An antibody against this site has to handle oil and charge side by side. The target, a helix-turn-helix transcriptional regulator from Providencia, presents a short loop between helices, with basic residues on one side and a glutamate beside a hydrophobic patch on the other. Covering that surface means displacing water from polar groups that then need new partners.

Target sequence: MHIAKKKNIYALLGNHLRKARVSKGLSGNELGSIIHLSQQQVSRYELGINKLSLDKLIEIVIFLDIDINEITKIIAKQVEYEKMS

Starting antibody Fv: VH: DVQLQESGPSLVKPSQTLSLTCSVTGDSRRTRLWSWIRKFPGNRLEYMGYVYNPESKSYNPSLKSRISITRDTSKNQYYLDLNSVTTEDTATYYCANLFNGYWGQGTLVTVSA VL: DIVLTQSPATLSVTPGNSVSLSCRASQSIEEFLHWYQQKSHESPRLLIKAASELESGIPSRFSGSGSGTDFTLSINSVETEDFGMYFCQQSYDDRRTFGGGTKLEIK

Structure prediction before any mutation:
């Protein structure tokens, strides 16, 4: 089977975190300062280039006051997608 | 239910340090980033900087050499110090959390000889 | 430095009519643009965040659009409580620059 590319769950999660950060009016540098990451590390996590650890995901979700159900929906959609492919 | 109140002198002489206090009341566990904004005569707004738990800070580069924002978690208070003021620093000063839309009522500070 | 230019400086409108307020950035700020309202003798109130996201508790007659350099705040069917100053603010860099404001006044 040739699949050009699988959906990257880290990119989907990262994009959601970026949208939440922008909604709060924070730069990547400001978020990184708060969660102890460099601006470059924040960018790489938001793009899904680096795999975000569960501990760091939880820290960001708490800080940005993200509704955990939104994260759950992203994961559930990825599970459904992979079942069908 | 979070309330912010600015306090401090309404008149400061040139070359002195302007010092203001932001007192926060109510349950503010969801609000972690406290900022200062000022409004000049003529309705121009300027963001000054923030302080966060634990002690991360960011300042507007235009003020970086003169500004200090600090906190006292035991009193739930946040402080603005602006050094070497001039008449150009006359403004209404607000403390705010830009995340959750909580703003103080503002305090007018006049810098005059 | 990033400059936000708001236009018009003053906008006169009869209640019930709709208006659009413009904010233009001197360089791309992506979606890092927020809209505030400030009425006389009140503190600013956040209306729109991230260019288009309506803040909780703000009436649905307010909406935001745009990205990059050109942004619009729209008020559908202006009400008497809507008169006052409107500011855009960017959070793309640490200066967090505000625009010069648009005064919305009764015609």
């Amino acid at each position: 089977m040739h699949i050009a590319k699988k959906k990257n769950i880290y990119a989907l999660l990262g994009n959601h975190l970026r949208k939440a950060r922008v909604s709060k009016g924070l730069s990547g540098n400001e978020l990184g300062s708060i969660i102890h990451l460099s601006q470059q590390q924040v960018s790489r996590y938001e793009l899904g280039i680096n795999k975000l650890s569960l501990d760091k995901l939880i820290e960001i979700v708490i800080f940005l006051d993200i509704d955990i159900n939104e994260i759950t929906k992203i994961i559930a959609k990825q599970v459904e997608y992979e079942k069908m492919s | 239910d979070v309330q912010l109140q600015e306090s401090g002198p309404s008149l400061v002489k040139p070359s002195q340090t302007l010092s203001l206090t932001c007192s926060v009341t109510g349950d503010s566990r969801r609000t972690r980033l406290w900022s200062w904004i000022r409004k000049f005569p003529g309705n121009r707004l300027e963001y000054m900087g923030y302080v966060y738990n634990p002690e991360s800070k960011s300042y507007n580069p235009s003020l970086k050499s003169r500004i200090s924002i600090t906190r006292d978690t035991s009193k739930n208070q946040y402080y603005l110090d602006l050094n070497s003021v001039t008449t150009e620093d006359t403004a209404t000063y607000y403390c705010a959390n830009l995340f959750n839309g909580y703003w103080g009522q503002g305090t007018l500070v006049t810098v005059s000889a | 430095d990033i400059v936000l230019t708001q236009s018009p400086a003053t906008l006169s409108v009869t209640p019930g009519n709709s208006v659009s307020l413009s904010c233009r950035a001197s360089q791309s700020i992506e979606e890092f643009l927020h809209w505030y309202q400030q009425k006389s003798h009140e503190s600013p109130r956040l209306l729109i965040k991230a260019a288009s996201e309506l803040e909780s508790g703000i009436p649905s007659r307010f909406s935001g659009s745009g990205s990059g350099t050109d942004f619009t705040l729209s008020i559908n069917s202006v009400e008497t409580e809507d008169f006052g100053m409107y500011f855009c603010q960017q959070s793309y860099d640490d200066r967090r620059t505000f625009g010069g404001g648009t005064k919305l006044e009764i015609k």

No experimental measurements are involved here: structures and binding effects alike are computational predictions. Residues are numbered sequentially along each chain, not by an antibody scheme.

In the starting design, heavy-chain L33, Y52 and F99 together cover target L26, I34 and F63, while the light chain forms salt bridges to target R18 and E30. Each round makes substitutions in the current lead, the best design so far.

## Round 1: Light-chain charges

Heavy-chain S56N with light-chain E30M/R96L is predicted to bind worse than the starting design. Light-chain E30 normally pairs with target R18, while light-chain R96 pairs with target E30 and hydrogen-bonds to the backbone of target G25. Methionine and leucine can do neither job, which probably outweighs any change at the peripheral heavy-chain S56. The variant cannot be placed reliably on the target.

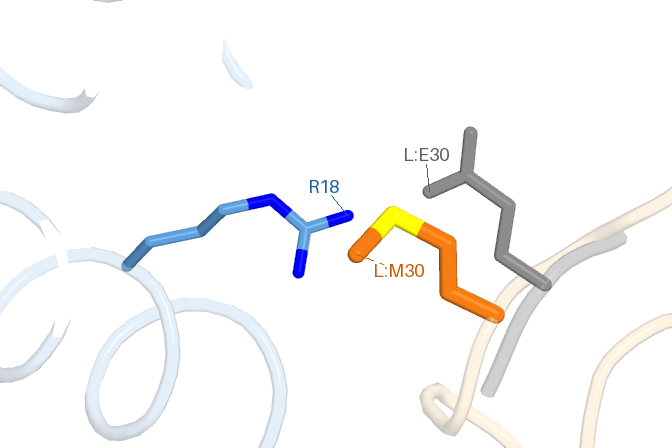
Light-chain E30M near target R18, overlaid on the earlier pose, with the old side chain gray, the new one orange and target residues blue. These views use one predicted model apiece and draw its polar contacts as dashes; the text goes by what most predictions agree on, which may be fewer bonds.

## Round 2: Shorter side chains

Heavy-chain R30A/F99A plus light-chain E31D is less likely to bind, by the model. In CDR-H3, F99 rests against target K24, L26 and F63, so alanine would plausibly leave a cavity. Heavy-chain R30 has no stable contact, and aspartate preserves the charge that light-chain E31 offers target R18. The missing ring is thus the main suspect, though no dependable structure confirms it.

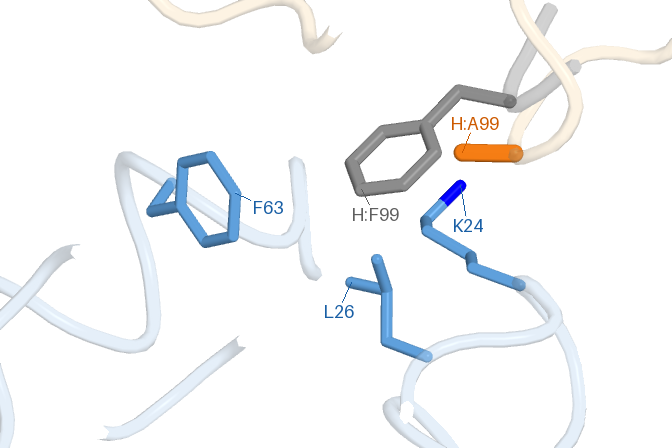
Heavy-chain F99A beside target K24, L26 and F63.

## Round 3: A framework charge reversal

The combination of heavy-chain R32Y/S58A and light-chain K49D is predicted to bind worse. Light-chain K49 sits near target K24, so reversing its charge might be expected to relieve repulsion. Heavy-chain S58 only grazes target E30, and heavy-chain R32 has no consistent partner. These contacts do not explain the loss.

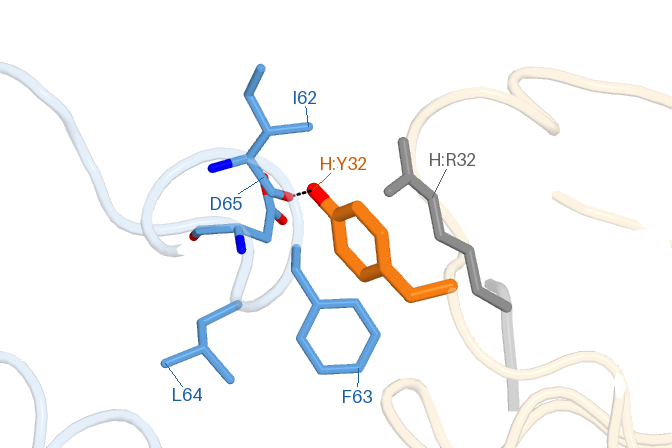
Heavy-chain R32Y with target I62, F63, L64 and D65.

## Round 4: CDR-H2 and CDR-L3

With heavy-chain Y52G/S58N and light-chain R96L, the antibody is less likely to bind, by the model. Glycine removes the ring covering target I34 and F63, and leucine cannot reproduce arginine's polar bonds to target G25 and E30. Either could account for the result, with the lightly engaged heavy-chain position 58 a less likely cause.

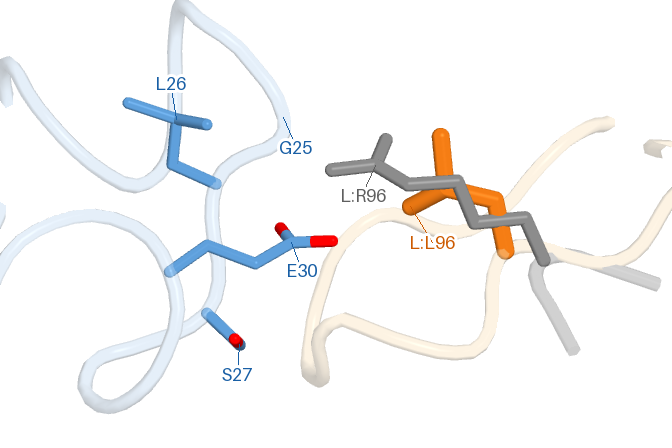
Light-chain R96L overlaid on the earlier pose, near target G25, L26, S27 and E30.

## Round 5: Trading hydroxyls

Heavy-chain Y50F/F99Y with light-chain D94M is predicted to bind about as well as the current lead. The ring at heavy-chain position 50 shifts from target E30 to I34. Heavy-chain Y99 stays against target K24 and L26, giving up F63 and gaining a hydrogen bond to E30. Light-chain M94 touches target S33 and removes a negative charge near target E30.

Elsewhere, light-chain A50 and E53 lose their respective contacts with target V22 and S23. Gains and losses appear to cancel, and the starting design stays the lead.

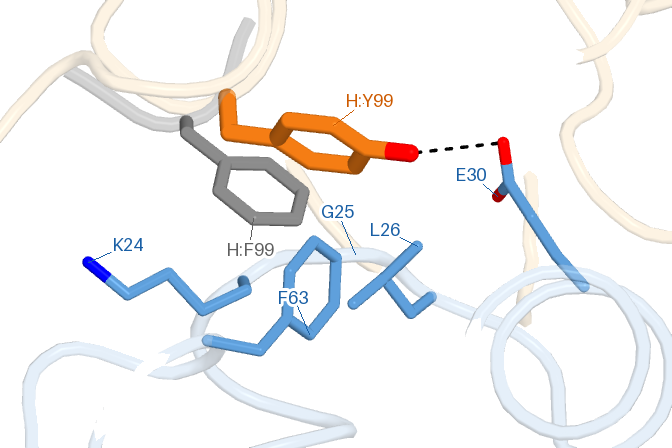
Heavy-chain F99Y among target K24, G25, L26, E30 and F63.

## Round 6: Beside the target loop

Heavy-chain Y50G together with light-chain S91D/Y92R is predicted to bind worse. Light-chain S91 nestles against target G25 and hydrogen-bonds to its backbone, a spot that may not accommodate a larger, charged aspartate. Glycine also removes the heavy-chain ring lying against target E30. Light-chain Y92, which merely brushes target S27, has less to lose.

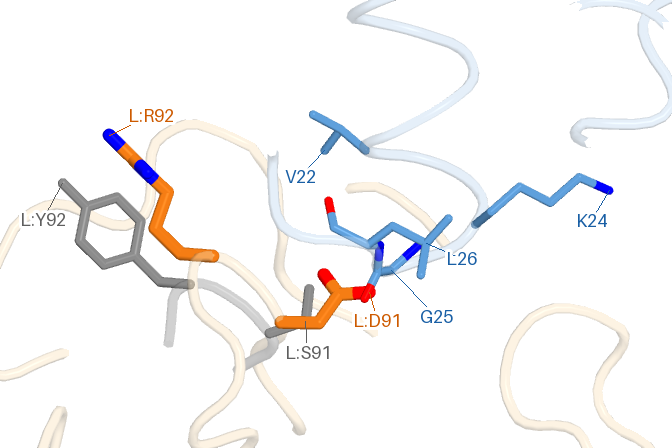
Light-chain S91D/Y92R overlaid on the earlier pose, with target V22, K24, G25 and L26.

## Round 7: Neighbors in CDR-H3

By the model, heavy-chain F99S/N100I with light-chain E31N is less likely to bind. Serine is too small and polar to mimic phenylalanine against target K24, L26 and F63, and an isoleucine next door may be poorly placed to compensate, since heavy-chain N100 hardly reaches target K24. Light-chain E31N also neutralizes a partner of target R18.

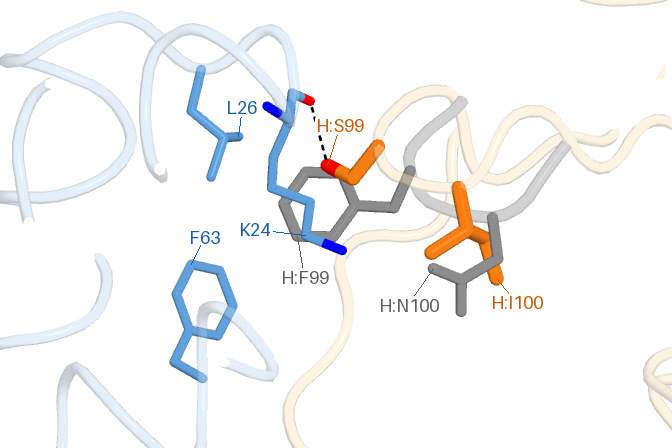
Heavy-chain F99S/N100I near target K24, L26 and F63.

## Round 8: A pair of tryptophans

Heavy-chain L33W/Y52W is predicted to bind worse. Both original residues contact target I34, and Y52 also meets target F63. Tryptophan is chemically reasonable for such a hydrophobic patch, but two large rings may crowd the same space. No reliable arrangement emerges to test that idea.

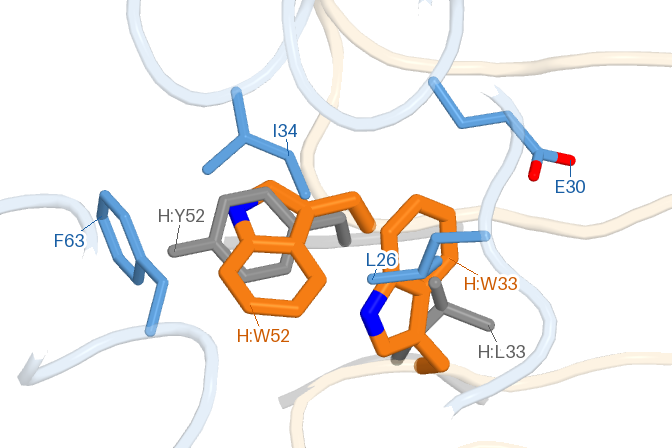
Heavy-chain L33W/Y52W with target L26, E30, I34 and F63.

## Round 9: A pair of lysines

Heavy-chain R30K/Y50K leaves the antibody less likely to bind, by the model. R30K is a conservative change at a position without lasting contacts, which points toward Y50K. Lysine could in principle pair with target E30, but the tyrosine lies against that residue, and a flexible, charged chain may be a poor replacement for a flat ring.

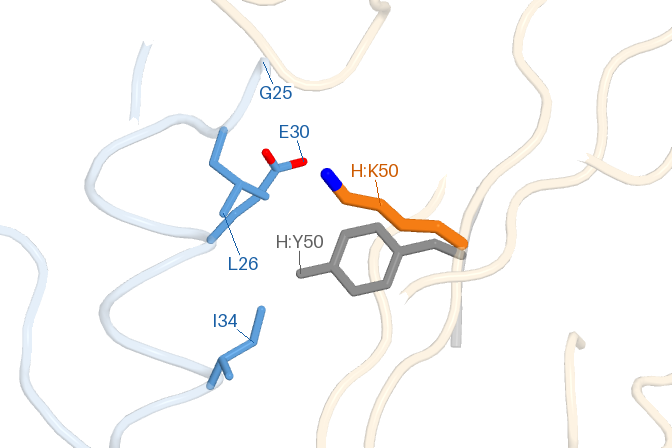
Heavy-chain Y50K overlaid on the earlier pose, near target G25, L26, E30 and I34.

## Round 10: Within chemical families

Heavy-chain F99Y plus light-chain F32W/R96K is predicted to bind worse. F99Y, at the hydrophobic patch, was part of the neutral round 5, and lysine retains the positive charge facing target E30. Suspicion therefore falls on extra bulk at light-chain position 32, which lies against target V22, although these substitutions are not tested separately.

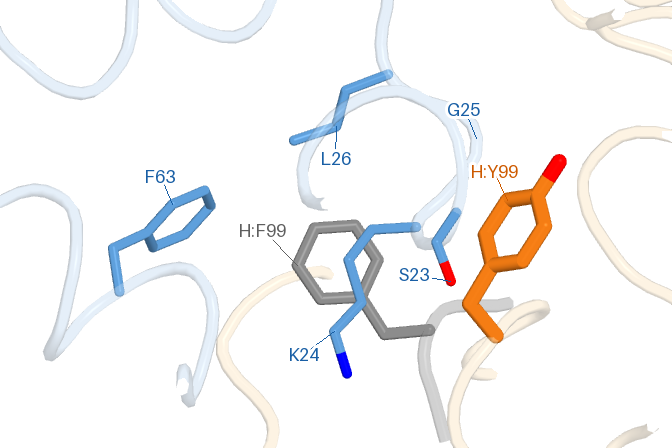
Heavy-chain F99Y overlaid on the earlier pose, beside target S23, K24, G25, L26 and F63.

## Round 11: Leucine, asparagine and lysine

Heavy-chain Y52L/S56N with light-chain R96K is predicted to bind better and becomes the current lead. Heavy-chain L52 still covers target I34 and F63, and light-chain K96 keeps both the salt bridge to target E30 and the hydrogen bond to the G25 backbone. Heavy-chain N56 reaches farther than serine and hydrogen-bonds to the backbone of target S33.

Light-chain F32 and K49 also gain contacts with target R21 and S23, respectively, while heavy-chain F99 loses target L26. Preserving the main interactions while adding a polar one plausibly explains the gain. All three substitutions carry forward.

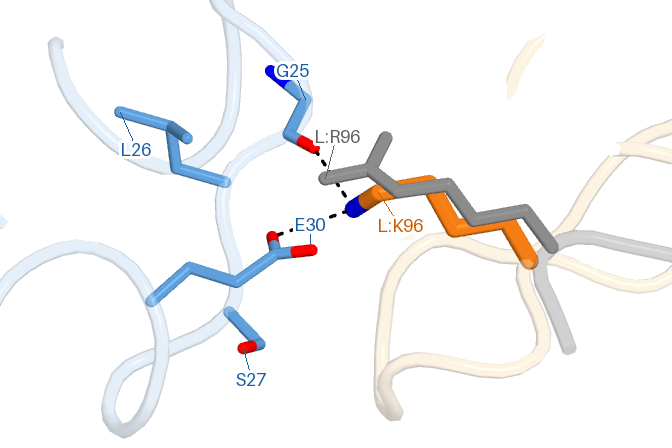
Light-chain R96K with target G25, L26, S27 and E30.

## Round 12: Around the rim

Heavy-chain R32V/N56S with light-chain K49T is far less likely to bind than the new lead, by the model. In that lead, heavy-chain R32 leans on target F63, heavy-chain N56 bonds to the target S33 backbone, and light-chain K49 touches target S23. Every replacement is shorter, so lost reach is a reasonable explanation.

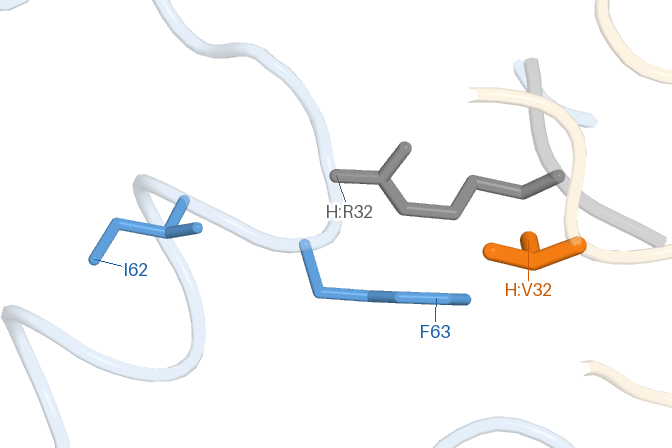
Heavy-chain R32V beside target I62 and F63.

## Round 13: Neutral residues in the light chain

Light-chain E30W/K49Q is predicted to bind far worse. Tryptophan forfeits the salt bridge to target R18 and adds considerable bulk, while glutamine replaces the lysine resting against target S23. Both positions have featured in earlier losses, and without a trustworthy structure their effects cannot be separated.

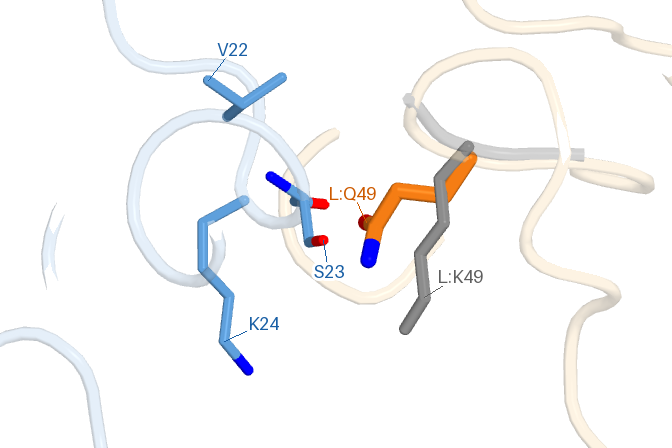
Light-chain K49Q overlaid on the earlier pose, near target V22, S23 and K24.

## Round 14: Across the heavy-chain loops

Heavy-chain L33I/S58F/F99A makes the antibody far less likely to bind, by the model. In the current lead, F99 meets target K24, F63 and L64, and removing its ring again accompanies a loss. L33I also reshapes a side chain touching target L26 and F63, and S58F adds bulk near target E30, so alanine is the likeliest cause but not a proven one.

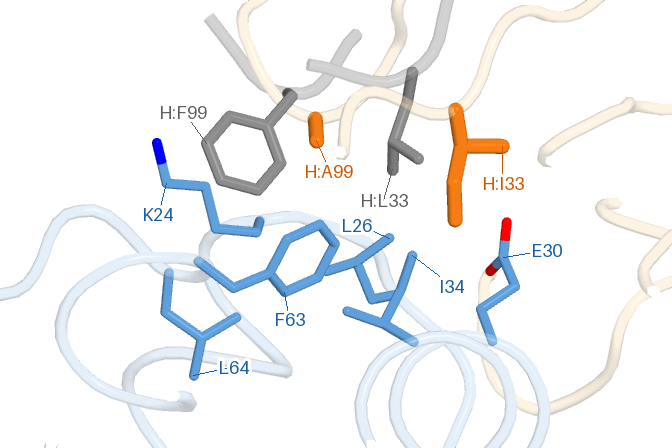
Heavy-chain L33I/F99A among target K24, L26, E30, I34, F63 and L64.

## Round 15: Exchanging leucine and tyrosine

Heavy-chain L52Y plus light-chain E31D/Y92L is predicted to bind better, and this variant takes over as the current lead. The restored tyrosine covers target I34 and F63 as leucine did. Light-chain D31 maintains the salt bridge to target R18, and light-chain L92 still only skims target S27.

Nearby, heavy-chain R32 gains a hydrogen bond to the backbone of target F63, while heavy-chain L33 loses contact with that residue. The edited positions keep their partners, so the source of the improvement is unclear.

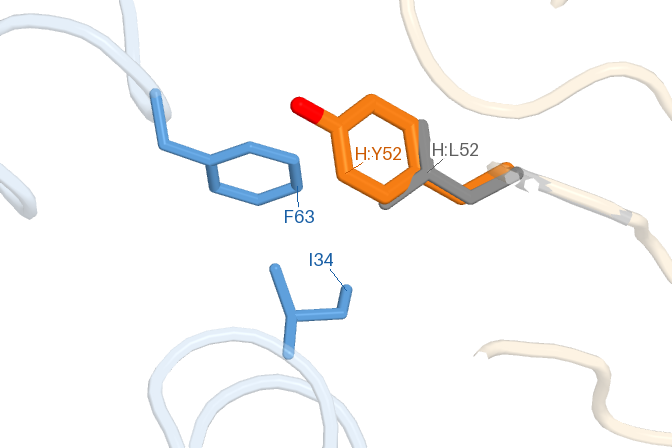
Heavy-chain L52Y against target I34 and F63.

## Round 16: Side-chain size in CDR-L3

Heavy-chain T31V with light-chain S91T/K96W is predicted to bind far worse. Light-chain K96 engages both target E30 and the G25 backbone, and tryptophan cannot supply its charge. Threonine adds a methyl group where light-chain S91 already fits against target G25. Since heavy-chain T31 has no persistent contact in the lead, the light-chain changes are the probable cause.

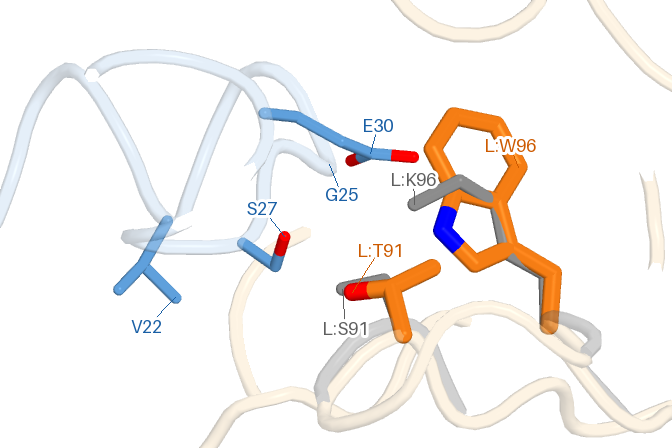
Light-chain S91T/K96W overlaid on the earlier pose, with target V22, G25, S27 and E30.

## Round 17: CDR-H1 and CDR-L1

Heavy-chain L33I with light-chain F32A is far more likely to bind, by the model, and both substitutions enter the current lead. Heavy-chain position 33 switches from target L26 to F63. Light-chain A32 scarcely reaches target V22, whereas phenylalanine lay against both R21 and V22.

Other contacts shift too. Heavy-chain F99 regains target L26, and light-chain D94 forms hydrogen bonds to target S27 and N29, while heavy-chain R32 and S58 lose theirs to the target I62 backbone and E30, respectively. Removing a bulky ring may let the antibody settle into a better fit, consistent with the loss involving F32W in round 10, but isoleucine could contribute as well.

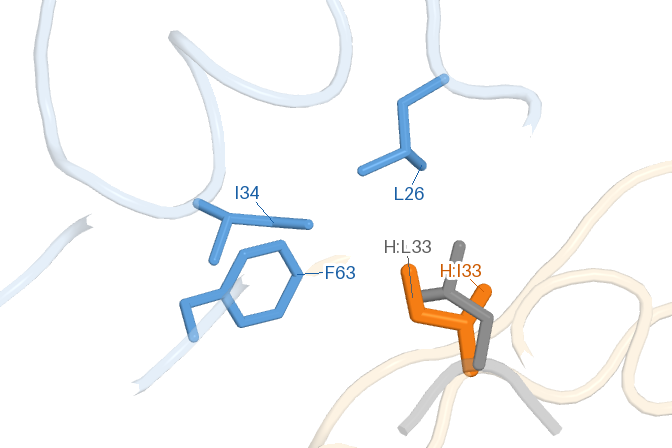
Heavy-chain L33I beside target L26, I34 and F63.

## Round 18: An arginine and a glutamate

Heavy-chain R29I with light-chain E55N is about as likely to bind as the current lead, by the model. Neither position engages the target consistently before or after substitution, which probably explains the indifference. Neither change is kept.

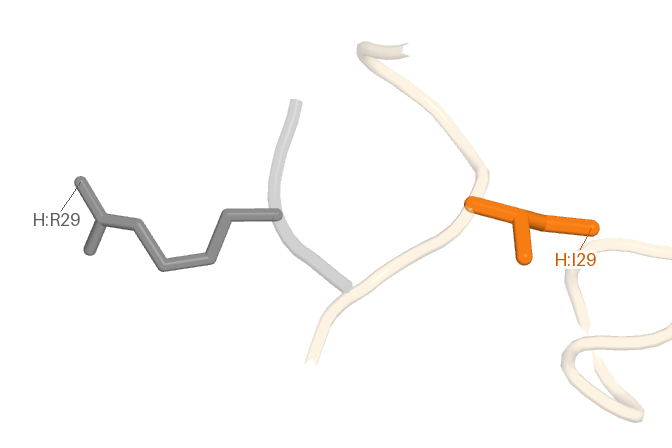
Heavy-chain R29I, with the old binder overlaid on the new pose and no target residue close enough to draw.

## What the target wants

The best design overall comes from round 17 and is predicted to bind far better than the start, with a confidently modelled interface. It carries heavy-chain L33I/S56N and light-chain E31D/F32A/Y92L/R96K.

Final sequence: VH: DVQLQESGPSLVKPSQTLSLTCSVTGDSRRTRIWSWIRKFPGNRLEYMGYVYNPENKSYNPSLKSRISITRDTSKNQYYLDLNSVTTEDTATYYCANLFNGYWGQGTLVTVSA VL: DIVLTQSPATLSVTPGNSVSLSCRASQSIEDALHWYQQKSHESPRLLIKAASELESGIPSRFSGSGSGTDFTLSINSVETEDFGMYFCQQSLDDRKTFGGGTKLEIK

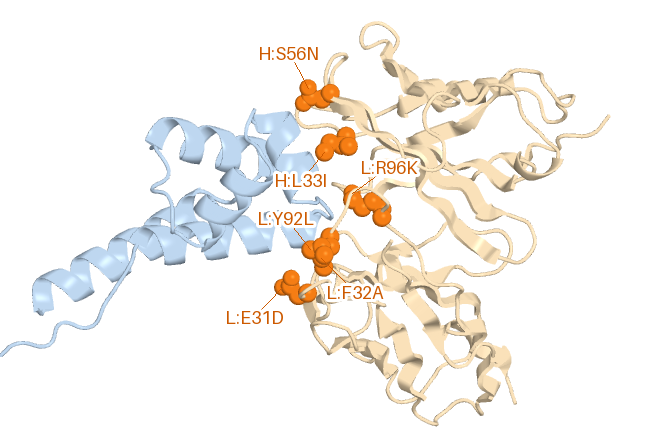
The final complex, with the target pale blue, the binder pale orange and side chains that differ from the start as orange spheres.

The predictions favor a well-fitted hydrophobic cover for target L26, I34, F63 and L64. Heavy-chain F99 supplies a central aromatic ring, supported by I33 and by tyrosine or leucine at position 52. An aromatic residue also suits heavy-chain position 50, and asparagine at heavy-chain position 56 reaches the edge of the patch.

On the polar side, they favor a positive charge at light-chain position 96, facing target E30 and the G25 backbone, with a small serine at light-chain position 91. Acidic light-chain D31 and E53 complement the basic patch of target R18 and K19. Light-chain D94 hydrogen-bonds to target S27 and N29 despite the like charge of nearby target E30, and light-chain K49 lies against target S23. A small residue suits light-chain position 32, at least alongside heavy-chain I33.

The predictions disfavor stripping the rings from heavy-chain positions 50 and 99, neutralizing light-chain position 96, replacing light-chain E30 or K49, and crowding the interface with tryptophan. Because the substitutions come in groups, these preferences remain inferences, but together they point to matched charges and a snug fit rather than added bulk.